# Mutating a minibinder against the flagellar protein FliL

The starting design, a 91-residue minibinder, sat with its first strand paired along a strand of FliL, a flagellar protein from Alphaproteobacteria. All structures and binding changes described here were computed, not measured.

Target sequence: MSGLLGEEQATPQATLAQPKVYYDLPEMVVNLSSGDKRVQYLKLKVALEAESQTTVEALKPVMPRILDAFQLYLRELRSSDLEGSAGIFRLKEELLRRINTEIQPYKVSRVLFKEIIVQ

Starting design: MSPRTIRIMEFNREEFEAYARELLARASRTADEEERAFLIFYYKSIEAFASLVERGEVEREFEREYRAGDRVYRLRFFYEGGSYFIILRVQ

Folding the sequences together gives this model.
């Protein structure tokens, strides 16, 4: 009889060992809003960790629309919004939310910031 | 406050170690003594942070500062979700 260990039931839950697929986004560059006289720009290189290759194929046709909307969001940031882990995490979550809304029922599991430059 | 360059990078473990080696290689190639000193400081900071993560001693933040004349370099490191992060601010 099943004990605390050593018994498995087939389940679609997180116990499935499926390889993740990585998908690089086009580089995004936007000018940041500033109350000061100085002009700053934001450059963002992102990779997505997708659940499957099927998820990547679902992304491709909608990616231009997602990136356009996200770039509008990026233009509202200030450099101070990116100075710590909390700001970086919020940015990841916002992009992830926008992507996953568009590709339901498929899912991207993570947004990876390969590089963010504010200059 | 003042204008600055902010650079944020996310690495897995192997990429983090490779980046440290790249900084050291760049330090050996530059003729700019100030740049070389900063790159060595940066390299040592990465190694210190990697050691903390390896020992499970990561705190809420790990921050290092380097001053060269009127220029200030601030490095902030954190580890989250299996990733290493560097925030570099230049003022």
């Amino acid at each position: 009889m099943s004990g605390l260990l050593g018994e498995e039931q087939a389940t679609p839950q997180a116990t499935l060992a499926q390889p993740k697929v990585y998908y690089d986004l086009p580089e995004m560059v936007v000018n940041l809003s500033s109350g000061d006289k100085r002009v700053q720009y934001l450059k963002l290189k992102v990779a997505l960790e997708a659940e499957s290759q099927t998820t990547v194929e679902a992304l491709k046709p909608v990616m231009p629309r997602i990136l356009d909307a996200f770039q509008l969001y990026l233009r509202e940031l200030r450099s101070s919004d990116l100075e710590g882990s909390a700001g970086i995490f919020r940015l990841k979550e916002e992009l992830l939310r926008r992507i996953n809304t568009e590709i339901q029922p498929y899912k991207v599991s993570r947004v990876l910031f390969k590089e963010i430059i504010v200059q | 406050m003042s204008p600055r360059t902010i650079r944020i990078m996310e690495f897995n473990r192997e990429e983090f170690e490779a980046y440290a080696r790249e900084l050291l290689a760049r330090a050996s190639r530059t003729a700019d003594e100030e740049e070389r000193a900063f790159l060595i400081f940066y390299y040592k900071s990465i190694e210190a942070f990697a050691s903390l993560v390896e020992r499970g001693e990561v705190e809420r933040e790990f921050e290092r500062e380097y001053r060269a004349g009127d220029r200030v370099y601030r490095l902030r490191f954190f580890y989250e979700g299996g990733s290493y992060f560097i925030i570099l601010r230049v003022q």

Binder residues I6, I8 and E10 made backbone hydrogen bonds to target V118, I116 and F113, respectively. Beside this pairing, the binder's I8, F78, F85 and I87 gathered around I88 on a target helix. Salt bridges reached the target's E83, K92, R110, K114 and E115. Each variant was made from the best design so far, called the incumbent.

## 1. F to M at position 78

F78, on the binder's third strand, rested against target S85 and I88. Its mutation to methionine was predicted to preserve affinity and was not kept. M78 touched only target S85, while binder E80 and F85 picked up target F89, perhaps offsetting the loss.

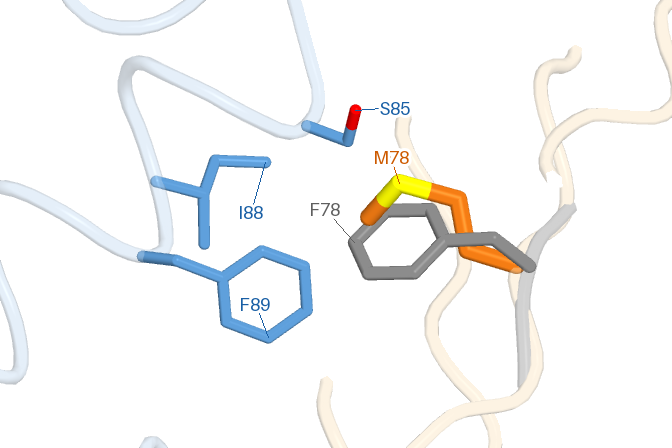
F to M at position 78, with the old side chain in gray, the new one in orange, and target S85, I88 and F89 in blue. These views use one predicted model apiece and draw its polar contacts as dashes; the discussion ignores those that don't recur across predictions.

## 2. I to W at position 8

Binder I8 nestled among target L82, I88 and I116. Tryptophan greatly weakened modelled binding and was rejected. W8 kept the backbone bond but traded target L82 for S85. Among other shifts, binder F78 lost target I88, and binder R76 lost its hydrogen bond to target E83. The large ring probably crowded a space suited to smaller side chains.

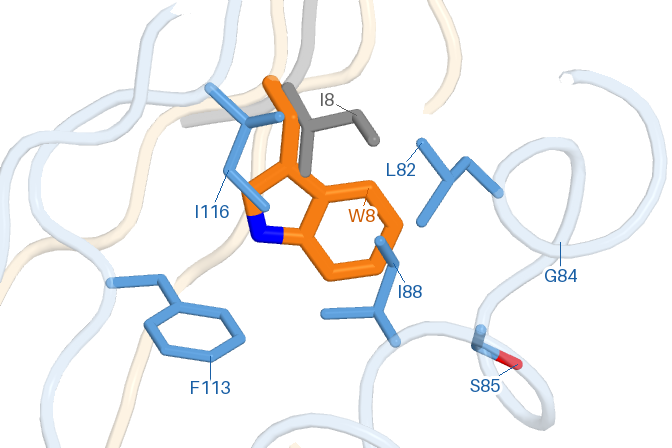
I to W at position 8, with target L82, S85, I88 and I116.

## 3. E to K at position 10

Binder E10 formed salt bridges with target K92 and R110, lay against L112 and hydrogen-bonded to the backbone of F113. The lysine variant was predicted to be a far worse binder than the incumbent and was dropped. It could not be placed reliably on the target, plausibly because a positive charge now faced two basic residues.

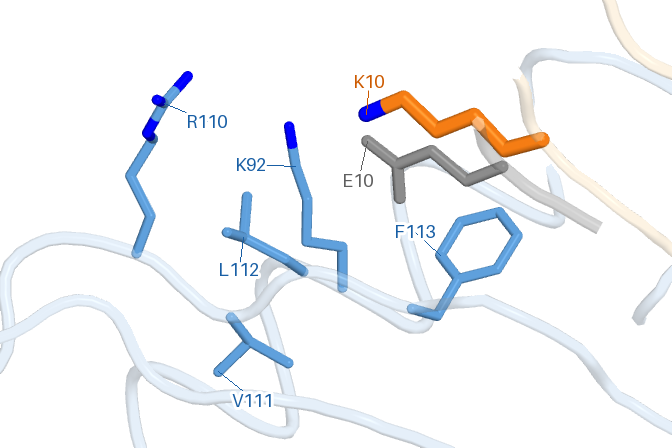
E to K at position 10, with target K92, R110, L112 and F113.

## 4. F to N at position 78 and F to I at position 85

Binder F78 contacted target S85 and I88, while binder F85 contacted target I88 and K92. The pair of mutations was predicted to reduce affinity sharply and was discarded. N78 only grazed target S85, and I85 made no lasting contact. Removing both rings likely stripped hydrophobic cover from the target helix, though neither mutation could be blamed alone.

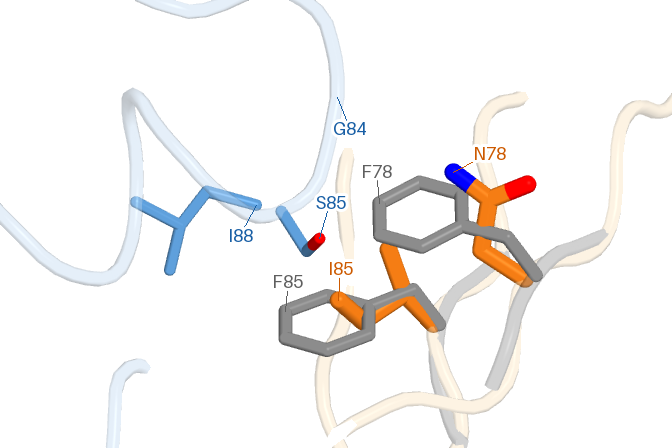
F to N at position 78 and F to I at position 85, with the old binder overlaid on the new pose near target G84, S85 and I88.

## 5. E to D at position 80

E80, in a binder loop, only brushed target S85 and F89. Aspartate strengthened predicted binding, and this variant became the incumbent. D80 settled against target F89, while binder E61 gained packing and hydrogen bonds with target S85. With the charge unchanged, the shorter side chain may have let the loops sit more snugly on the helix.

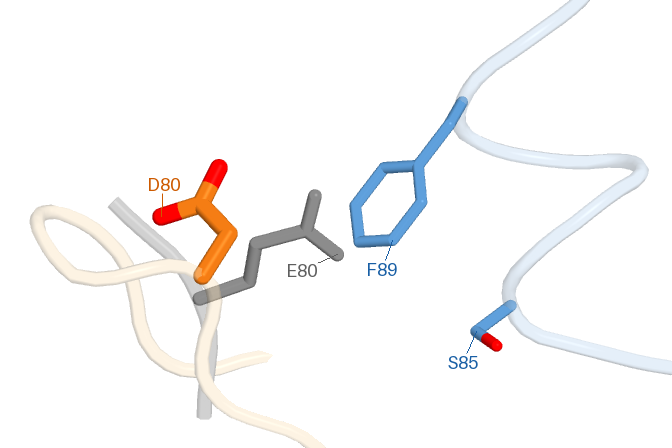
E to D at position 80, with target S85 and F89.

## 6. R to F at position 7

R7, on the binder's first strand, lay against target E115 and I117 and formed a salt bridge with the former. The phenylalanine variant was expected to bind about as well as the incumbent, which stayed. F7 retained only target I117, suggesting that the salt bridge was dispensable or that hydrophobic packing made up for it.

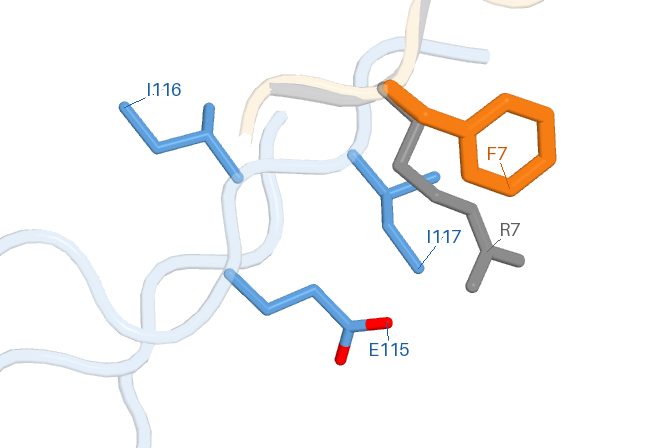
R to F at position 7, with target E115, I116 and I117.

## 7. R to Y at position 7 and E to K at position 10

Binder R7 engaged target E115 and I117, and binder E10 engaged target K92, L112 and F113. Together, the mutations were predicted to reduce affinity severely and were not kept. No dependable bound arrangement emerged. The charge reversal was the likely cause, having done the same alone in variant 3, but the tyrosine's own effect remained unknown.

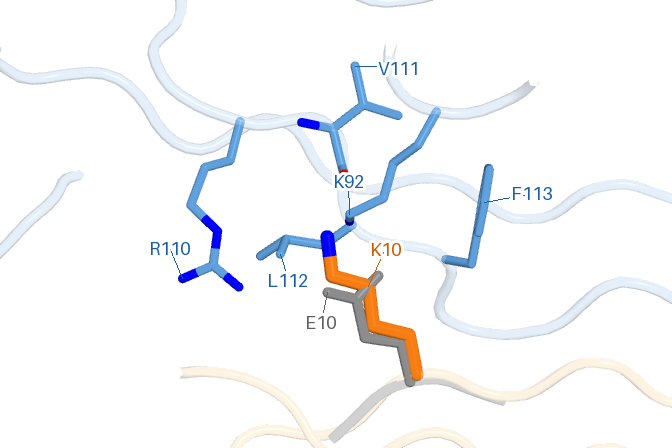
E to K at position 10, with the variant overlaid on the earlier design's pose near target K92, R110, L112 and F113.

## 8. G to R at position 81

In the incumbent, the binder's loop residue G81 had no persistent target contact. Arginine left computed binding essentially unchanged and was not adopted. R81 barely reached target R110, so the loop apparently had room for a long side chain but offered it no useful partner.

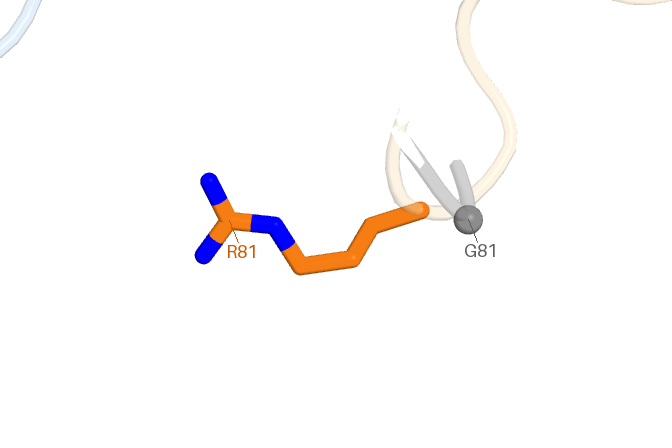
G to R at position 81, with no target residue close enough to be drawn.

## 9. M to K at position 9 and R to K at position 76

M9, on the binder's first strand, skimmed target F113, K114 and E115, while R76, on its third, hydrogen-bonded to the backbone of target E83. The double variant was predicted to be a better binder than the incumbent and replaced it. Both lysines repeated their predecessors' contacts. Elsewhere, binder R89 gained packing against target E83, while binder T5 and R7 lost packing against target Q119 and E115, respectively. These shifts did not clearly explain the gain, and neither mutation was tried alone.

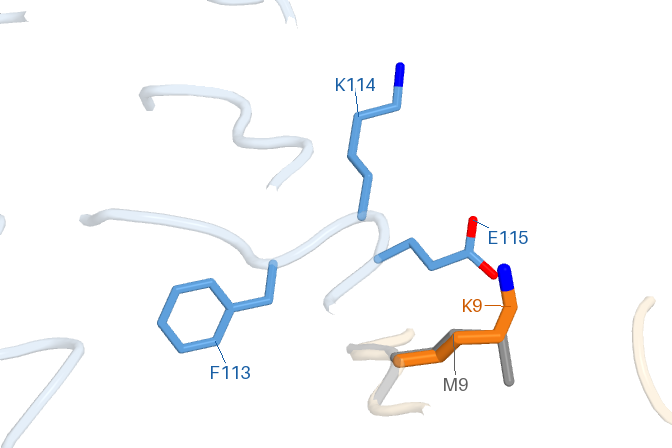
M to K at position 9, with target F113, K114 and E115.

## 10. M to N at position 1

M1, at the binder's amino terminus, had no regular partner on the target. Asparagine was predicted to preserve affinity, and the incumbent stood. N1 found no partner either, consistent with a position outside the interface.

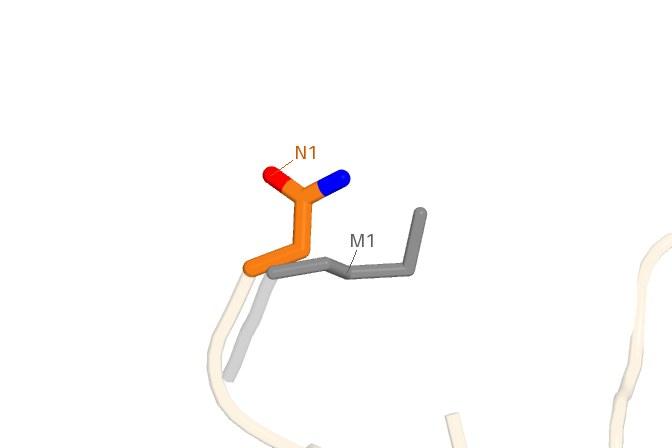
M to N at position 1, with no target residue near enough to show.

## 11. E to G at position 10

Binder E10 still paired its charge with target K92, packed against L112 and F113, and hydrogen-bonded to the F113 backbone. Glycine greatly weakened predicted binding and was rejected. G10 made only backbone bonds, to target F113 and K114, and binder F78, D80 and F85 all lost target F89. A new salt bridge from binder D80 to target K92 did not compensate. Taken with the lysine variants, this suggested that the glutamate side chain itself mattered, beyond strand pairing.

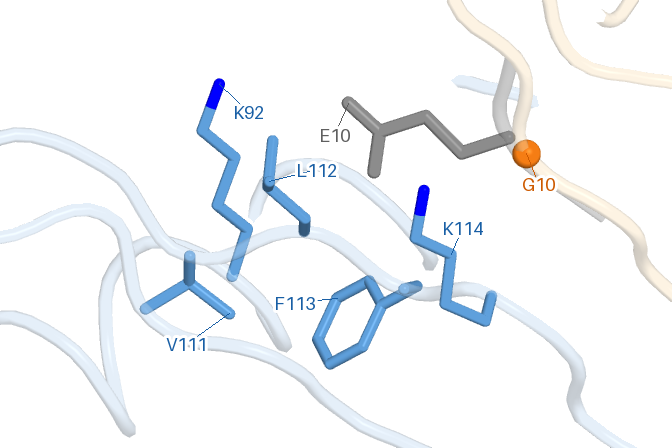
E to G at position 10, with target K92, L112, F113 and K114.

## 12. I to V at position 8 and S to H at position 83

Binder I8 touched target L82, I88 and I116, while the binder's loop residue S83 just reached target R110. This variant was modelled as about as good a binder as the incumbent and was not retained. V8 lost target L82, whereas H83 hydrogen-bonded to target R110 and packed against it and L112. The binder's G81 backbone also bonded to target R110, and binder R4 approached the like-charged target R38. Gains and losses might have cancelled, or each might have been small.

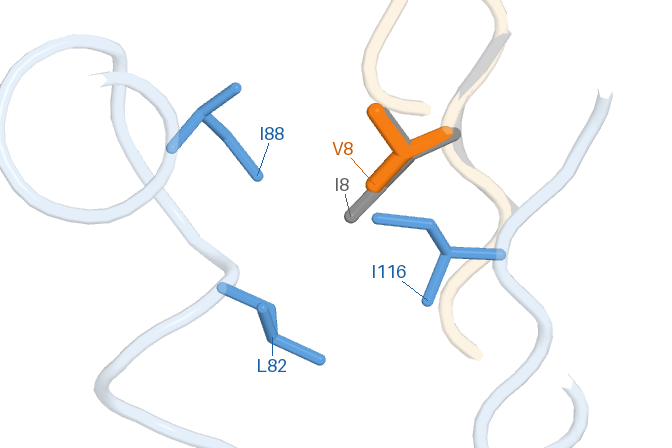
I to V at position 8, with target L82, I88 and I116.

## 13. I to V at position 8

Here only binder I8, seated among target L82, I88 and I116, was mutated. Valine was predicted to preserve affinity, leaving the incumbent in place. V8 again lost target L82 but kept I88, I116 and the backbone bond. The site seemed to tolerate one carbon fewer much better than tryptophan's bulk.

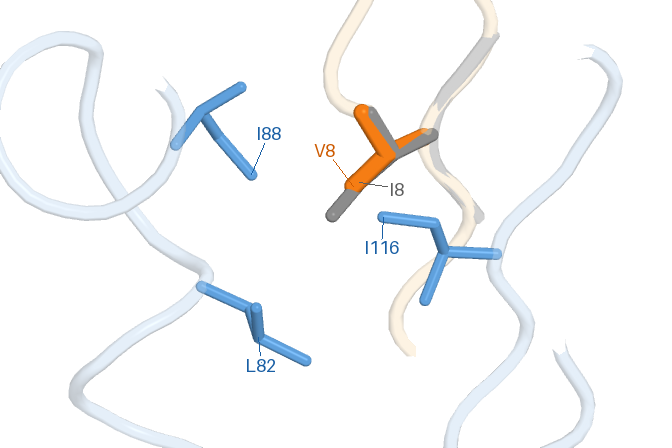
I to V at position 8, beside target L82, I88 and I116.

## 14. S to H at position 83

Binder S83 had only a glancing contact with target R110. Histidine alone left expected binding about the same and was not kept. H83 packed against and hydrogen-bonded to target R110, which also bonded to the binder's G81 backbone, while binder I8 lost target L82. Thus neither half of variant 12 mattered much alone. Surface hydrogen bonds compete with water, which may explain the lack of gain.

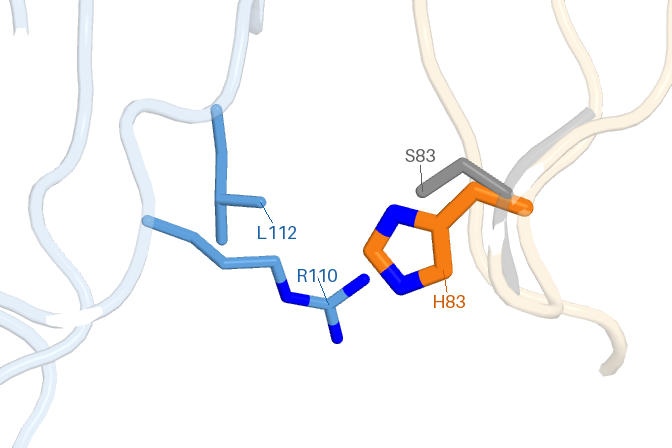
S to H at position 83, with target R110 and L112.

## 15. R to E at position 21

R21, on the binder's first helix, made no sustained target contact. The glutamate variant was predicted to bind about as well as the incumbent and was set aside. E21 also stayed clear of the target, probably explaining why this charge reversal was tolerated.

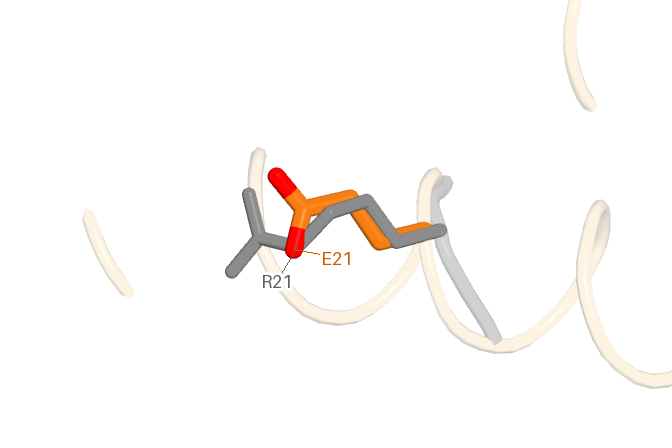
R to E at position 21, with no target residue close enough to appear.

## 16. R to F at position 7 and R to I at position 89

Binder R7 formed a salt bridge with target E115 and touched I117. R89, on the binder's fourth strand, met target E83 through both packing and a salt bridge. The two mutations were predicted to preserve affinity and were not carried forward. Both bridges vanished, but F7 and I89 kept the packing, and binder T5 regained target Q119. These charge pairs appeared replaceable by nonpolar contact.

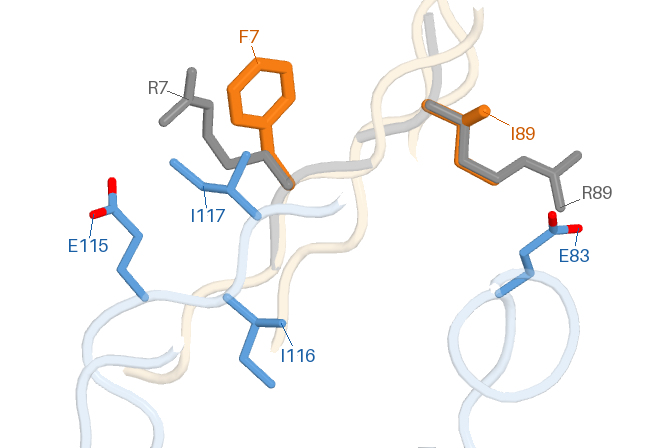
R to F at position 7 and R to I at position 89, with target E83, E115 and I117.

## 17. R to F at position 7 and I to V at position 8

Binder R7 met target E115 and I117, and its neighbor I8 met target L82, I88 and I116. Mutating both left modelled binding largely unchanged, so the incumbent remained. Contacts with target E115 and L82 disappeared, while binder T5 again reached target Q119. The surviving strand pairing and hydrophobic packing presumably sufficed.

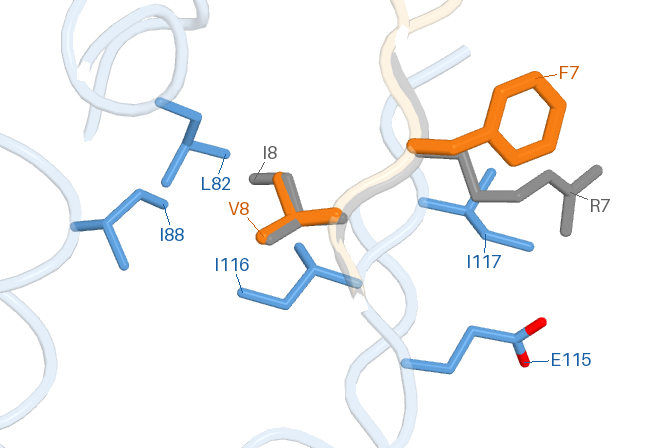
R to F at position 7 and I to V at position 8, with target L82, I88, E115, I116 and I117.

## The final design and what FliL wants from a binder

The best design was variant 9, carrying E to D at position 80, M to K at position 9 and R to K at position 76. It was predicted to bind better than the starting design, with a confidently modelled interface.

Final design: MSPRTIRIKEFNREEFEAYARELLARASRTADEEERAFLIFYYKSIEAFASLVERGEVEREFEREYRAGDRVYRLKFFYDGGSYFIILRVQ

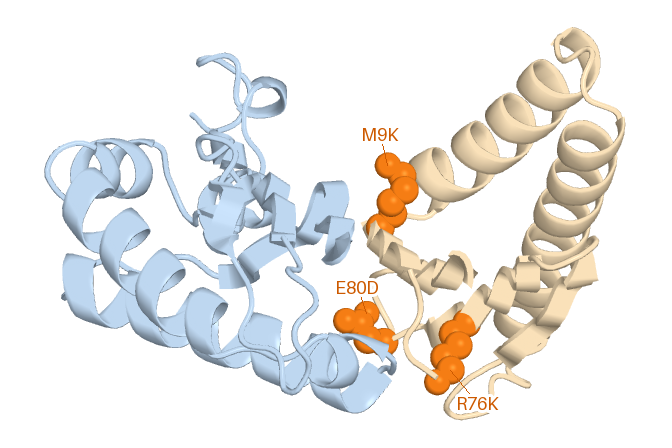
The final complex, with the target in pale blue, the binder in pale orange and the side chains that differ from the start as orange spheres.

The predictions favored a binder that paired with the target's strand through positions 6, 8 and 10 and covered target I88 and F89 with hydrophobic side chains. Position 10 called for glutamate facing target K92, and position 8 for a compact branched residue, isoleucine or valine. Phenylalanines suited positions 78 and 85, with methionine tolerated at 78. Aspartate was preferred to glutamate at 80, and lysines at 9 and 76 were favored as a pair.

The mutations tried at binder positions 1, 21, 81, 83 and 89, like phenylalanine at 7, made little predicted difference. The changes to avoid, according to the predictions, were lysine or glycine at 10, tryptophan's bulk at 8, and exchanging both rings at 78 and 85 for smaller side chains.